Interviewer: What surface of the target does the binder cover?

Designer: The target is the transcriptional regulator MraZ from the Microgenomates group, possibly just one domain of it. The surface in question spans helices, strands and loops, and mixes hydrophobic side chains with charged ones. Every outcome here is a prediction drawn from computed structures of the two proteins together, and nothing is measured.

Interviewer: The target sequence is: MYLGTYYHTVEEKGRISLPVKFRAQLGKKPIMTRGLDGCLFIFSQAEWMDFSQGIEETTITKKTHRDFARLMANEATELEIDAQGRALVPEHLRALAKLSKNVVFAGSVNRVELWDRAMYHEYAEGLEKKAEDIAESIELPARKVGADDKRT

The starting minibinder, 94 residues long, is: DDDELDEEEMYLFFEFDHIFNLLFLKRVLGVEEYDGDDDDAAAYALRNFARLTGAGGYDEEEAYEAMTRYYKRQRRRFFRPFRRVIRERRRRAQ

This is the structural model for those sequences.
Amino acid sequence: MYLGTYYHTVEEKGRISLPVKFRAQLGKKPIMTRGLDGCLFIFSQAEWMDFSQGIEETTITKKTHRDFARLMANEATELEIDAQGRALVPEHLRALAKLSKNVVFAGSVNRVELWDRAMYHEYAEGLEKKAEDIAESIELPARKVGADDKRT
Amino acid sequence: DDDELDEEEMYLFFEFDHIFNLLFLKRVLGVEEYDGDDDDAAAYALRNFARLTGAGGYDEEEAYEAMTRYYKRQRRRFFRPFRRVIRERRRRAQ
Repeated sequence: MYLGTYYHTVEEKGRISLPVKFRAQLGKKPIMTRGLDGCLFIFSQAEWMDFSQGIEETTITKKTHRDFARLMANEATELEIDAQGRALVPEHLRALAKLSKNVVFAGSVNRVELWDRAMYHEYAEGLEKKAEDIAESIELPARKVGADDKRT
Repeated sequence: DDDELDEEEMYLFFEFDHIFNLLFLKRVLGVEEYDGDDDDAAAYALRNFARLTGAGGYDEEEAYEAMTRYYKRQRRRFFRPFRRVIRERRRRAQ
């Protein structure tokens, strides 16, 4: 599982340090592609294979999942990780995500997401309200356990 | 279901996935936004999971496996109405 939120900066030539906590699980050549709402998705090679084949997905058919993964694969690239744990994010993906100086790596359980920092916070704030409306209609079993708790 | 999703519907599927992950991280695990030093984020999540489920006495491997099973179960429940949402969107597009 990828957990936590890490604040990083875009360095020279579009290099960005990967969070130390994610490096072991991502491995040597993670896959980066377009994500939702202007973010980028990052998978380990194994996680990309599972995603592409629909092995872990049970909500939609494996065929439909593979078809969507093929669309994602058209924009996917392997990241080269240097000895310092930095990845060069390709210019076209940086432009797609509108990455400025400040970026966020968000652990999203089954993948890592890379966001422009301002866009991440704007999206996350709006999404929490939408998620509450959806969860109420779906009866999410463990809702709100940690949302308002400072003694977590 | 077995229906092929169009591009808009595929984005909707991943929006559901994104919403669920946000809910799971913030509500179920109690993981909050962190300022850049979070060596403890995974340990915090496991402790909070043990509290939520009453899972005392697990070693770390058992707790991680239990949390993974719990995540998958909650995700399946969250996605149950996805097909209804798709049908409604298709009806409104007619």

What does the replacement K26R do in the binder's first helix?

Designer: The starting design has no reliable placement on the target, so K26 has no known partner. Predicted binding is essentially unchanged. Arginine keeps the positive charge, and the placement stays uncertain.

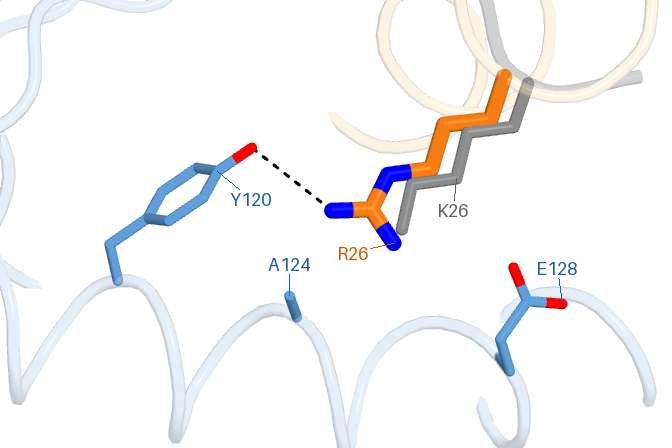
K26R near target Y120, A124 and E128, with the old side chain in gray, the new one in orange and target residues in blue. Dashes in these pictures mark polar contacts in a single prediction; the text goes by what most predictions agree on, which may be fewer bonds.

Interviewer: And M10L, in the same helix?

Designer: M10 likewise has no dependable contacts. By the model, the variant is about as likely to bind as the start. Exchanging these hydrophobic side chains does not settle the binder.

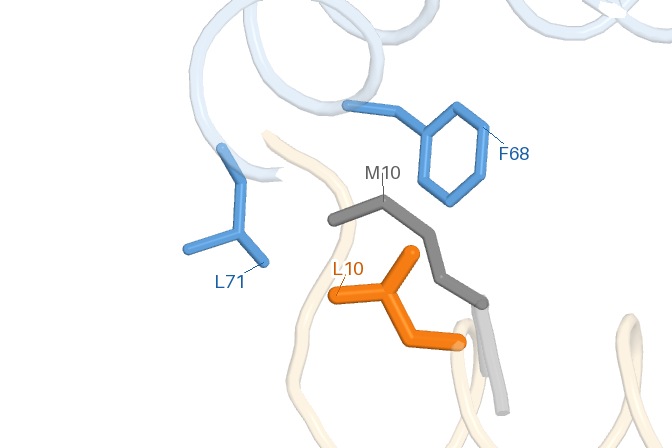
M10L with target F68 and L71.

Interviewer: What about Y44F, in the second helix?

Designer: This removes a hydroxyl from a ring with no established partner. Predicted binding stays about level, and the complex remains ill defined.

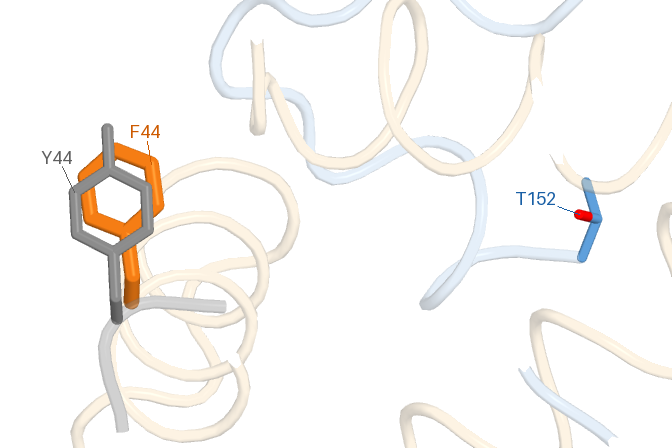
Y44F with target T152.

Interviewer: What happens with D1Q?

Designer: It takes a negative charge off the binder's opening loop, where no contact can be assigned. The prediction hardly moves, and the binder still finds no clear position.

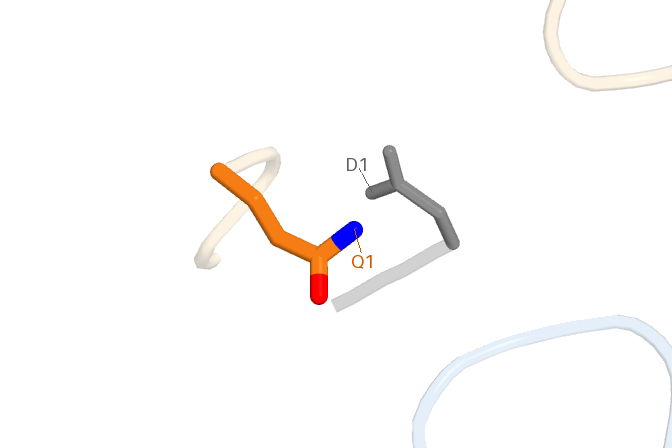
D1Q, with the old binder laid onto the new pose and no target residue close enough to draw.

Interviewer: And D1M?

Designer: The same unplaced aspartate becomes hydrophobic. Predicted binding is again unchanged, with no trustworthy interface, so the starting design remains the baseline.

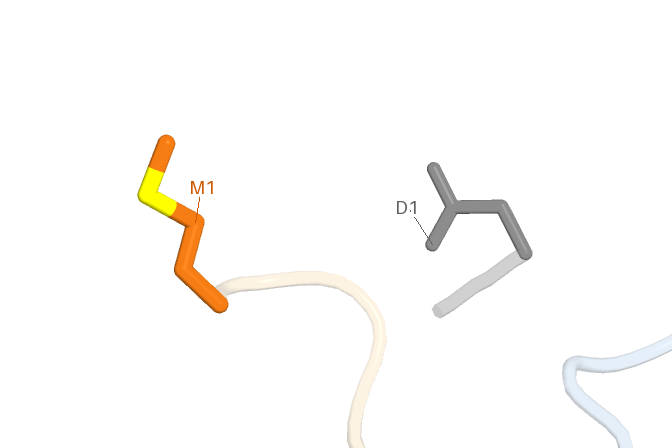
D1M, with the old binder overlaid on the new pose and no target residue near enough to show.

Interviewer: What does D17E do?

Designer: It lengthens an acidic side chain in the first helix, one without a defined partner. Predicted binding is improved. The binder now takes a definite position, with E17 hydrogen bonding to target N110 and forming a salt bridge with target R111. The extra methylene probably lets the carboxylate reach that loop. This variant becomes the baseline.

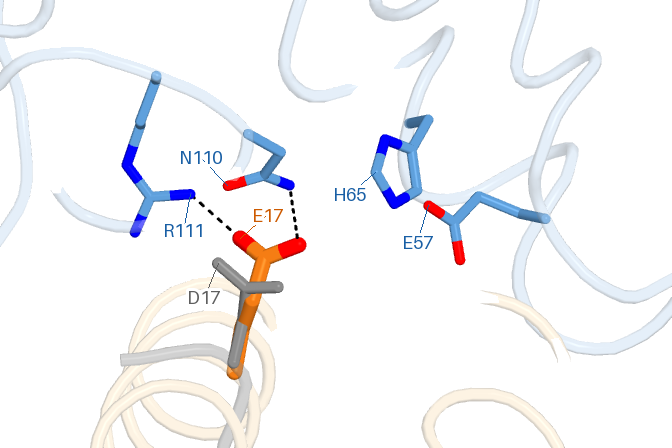
D17E with target E57, H65, N110 and R111.

Interviewer: How does Y70N fare?

Designer: Y70, in the binder's third helix, only grazes target P141. With asparagine there, the design is far more likely to bind, by the model. N70 lies against target D149 and hydrogen bonds to it, so a small polar group may suit this spot better than a bulky ring.

The whole binder also shifts. Its F14 meets target R111, and its D3 gains a backbone hydrogen bond with target K63. Meanwhile, binder L23, L25 and K26 let go of target A135, V109 and E128, respectively. The gain may owe something to that rearrangement. Y70N is carried forward.

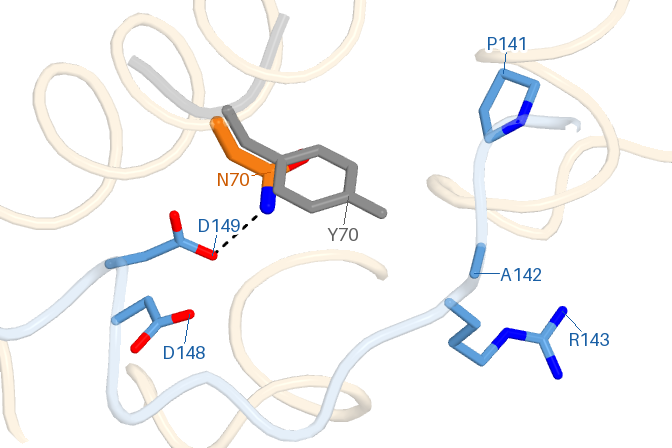
Y70N with target P141, A142, R143, D148 and D149.

Interviewer: What about D38P/T53K?

Designer: Binder D38 is in a loop with no lasting target contact, and T53, in the second helix, brushes target V145. Predicted binding is sharply reduced, and the binder loses its defined placement. Proline might constrain the loop badly, or lysine might sit poorly beside valine, but the effects cannot be separated. Neither is kept.

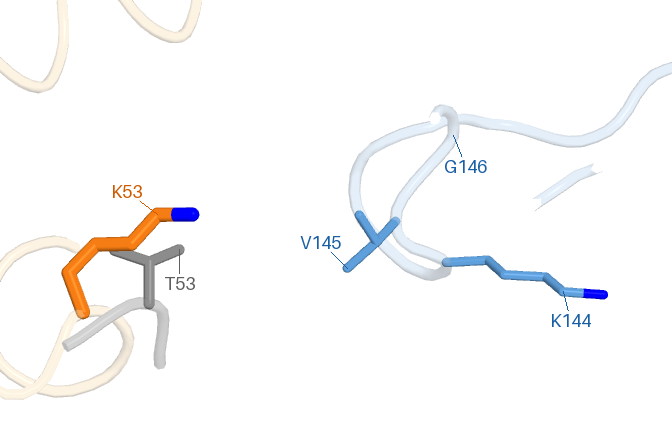
T53K, from D38P/T53K, with target K144, V145 and G146.

Interviewer: And H18Y/R75S?

Designer: Binder H18, in the first helix, hydrogen bonds to target E113 and Y123 and rests against both, as well as L127. R75, in the third helix, forms a salt bridge with target E57. The model makes this variant much less likely to bind, with no dependable complex. Tyrosine may be too large for the histidine's polar niche, and serine cannot supply the salt bridge. Either or both could be responsible, and the baseline stands.

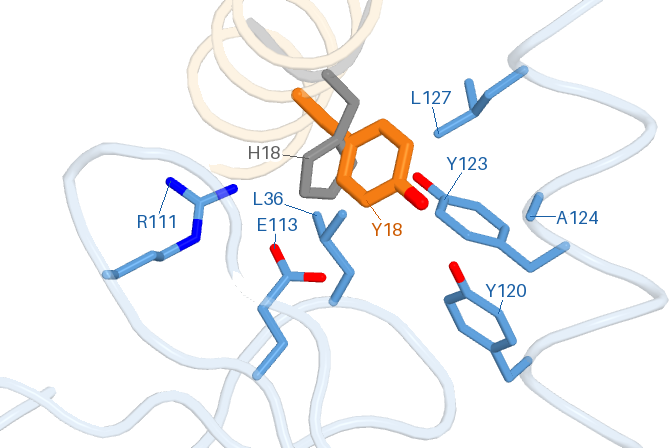
H18Y, from H18Y/R75S, with target L36, R111, E113, Y120, Y123, A124 and L127.

Interviewer: What happens with F14M?

Designer: F14 projects from the binder's first helix into a pocket formed by target L36, F41, F51, F68 and R111. Predicted binding falls steeply, and the placement becomes uncertain. Methionine is hydrophobic too, but a flexible chain probably fills this aromatic pocket less well than a flat ring. Phenylalanine stays.

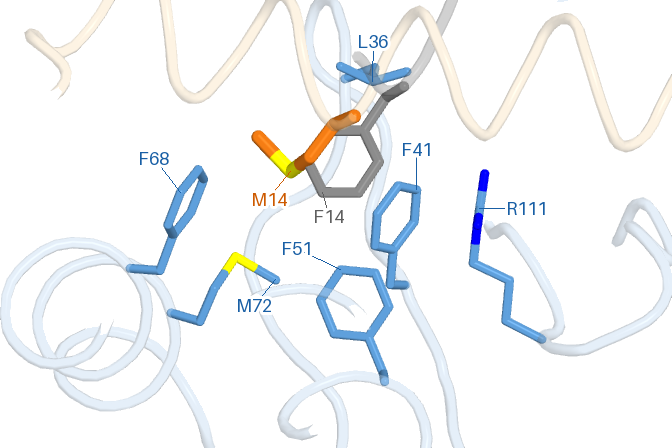
F14M with target L36, F41, F51, F68, M72 and R111.

Interviewer: What about I19A?

Designer: Binder I19, also in the first helix, nestles against L127, A131 and I134 on a target helix. The variant is far less likely to bind, according to the model. Alanine still touches A131 and I134 but misses L127. The binder shifts and loses the D3 hydrogen bond, while its K26, F78 and P81 pick up target E128, L140 and I138. These gains apparently do not make up for the missing hydrophobic bulk, and I19 is retained.

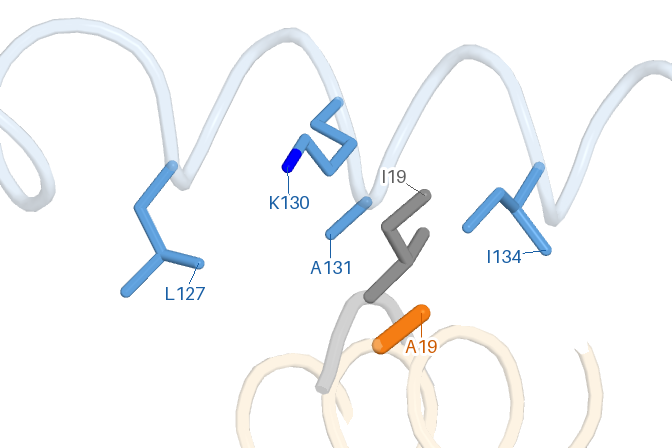
I19A with target L127, K130, A131 and I134.

Interviewer: What does Y34I/L52K do?

Designer: Binder Y34, in a loop, leans on target G4, and L52, in the second helix, lies against target R143. Together the replacements improve predicted binding. I34 contacts target L3 and G4, and its backbone hydrogen bonds to that of T5, while K52 has no steady target partner.

Elsewhere, binder Y64 reaches target M1 and K26 regains its salt bridge with E128, though binder D6 comes near the like charge of target D67. Binder D3, L5 and N21 lose contacts with target K63, F68 and V109. Isoleucine may help the loop line up with the target's strand, but neither replacement is tested alone. Both enter the baseline.

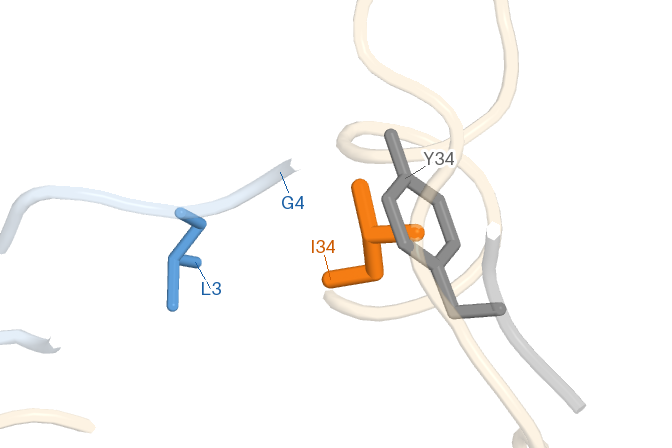
Y34I, from Y34I/L52K, with target L3 and G4.

Interviewer: And M10Y/A66T?

Designer: Binder M10 now sits against target F68 and M72, and A66, in the third helix, just skims target D149. Predicted binding is greatly reduced, leaving no reliable placement. Tyrosine could crowd the hydrophobic patch, or branched threonine could disturb its helix, and the pair does not show which. Both are dropped.

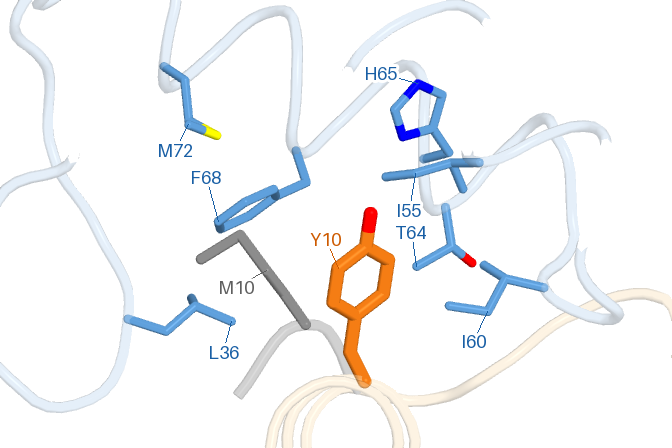
M10Y, from M10Y/A66T, with target L36, I55, I60, T64, H65, F68 and M72.

Interviewer: How does F24N fare?

Designer: F24, in the binder's first helix, has only a glancing contact with target M1. By the model, binding becomes much less likely. N24 has no steady partner, and the binder shifts. Its L25 meets target L3 and its D6 leaves target D67, but the E7 salt bridge to target R34 and the M10 contact with target M72 disappear. The ring's slight target contact does not explain so large a loss; perhaps it supports the binder's own fold. F24 stays.

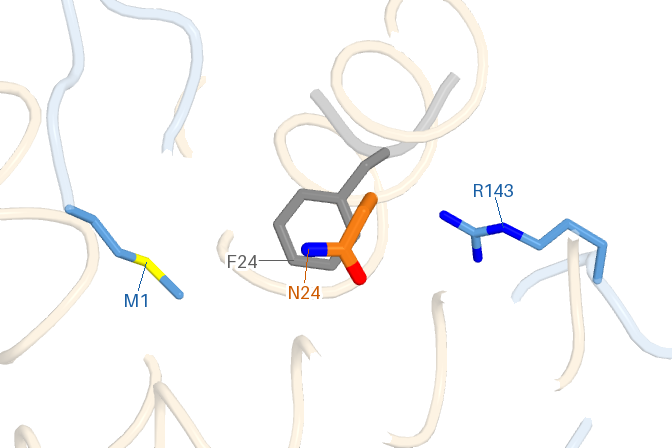
F24N with target M1 and R143.

Interviewer: What does F14M do on the current baseline?

Designer: Here binder F14 touches target L36, F41, F51, M72 and R111. Predicted binding is plainly reduced, though the binder keeps a defined position this time. Methionine holds L36 and F41 and reaches F68, but loses F51, M72 and R111. Binder M10 also parts from target M72, Y11 loses its hydrogen bond to target R34, and D6 moves away from target D67. Again the ring seems the better fit, and the baseline is unchanged.

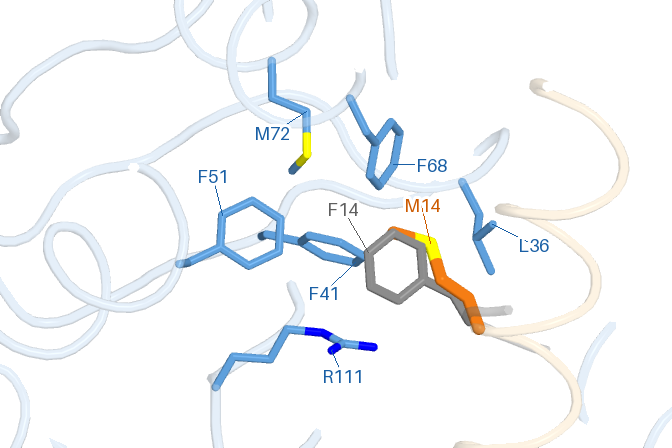
F14M on the later baseline, with target L36, F41, F51, F68, M72 and R111.

Interviewer: Which design is best overall?

Designer: The one carrying D17E/Y34I/L52K/Y70N. Its predicted binding is greatly improved over the start, and its interface is modeled with confidence.

Its sequence is: DDDELDEEEMYLFFEFEHIFNLLFLKRVLGVEEIDGDDDDAAAYALRNFARKTGAGGYDEEEAYEAMTRNYKRQRRRFFRPFRRVIRERRRRAQ

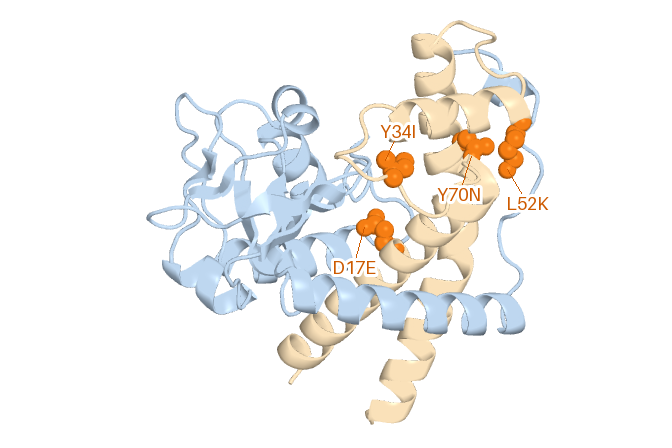
The final complex, with the target in pale blue, the binder in pale orange and side chains that differ from the start as orange spheres.

Interviewer: So what does this target want from a binder?

Designer: The predictions favor a first helix with phenylalanine at binder position 14, in the pocket around target L36, F41 and F51, and a sizable hydrophobic side chain at 19, against target L127, A131 and I134. They prefer glutamate to aspartate at 17, facing target R111, and asparagine to tyrosine at 70, facing target D149.

With less certainty, because these change only in pairs, they favor methionine at binder position 10 beside target F68 and M72, histidine at 18 for target E113 and Y123, arginine at 75 for target E57, and isoleucine at 34 along target L3 to T5, accompanied by lysine at 52.

They argue against swapping the ring at 14 for methionine, shrinking 19 to alanine, or putting asparagine at 24, even though that position makes little contact with the target.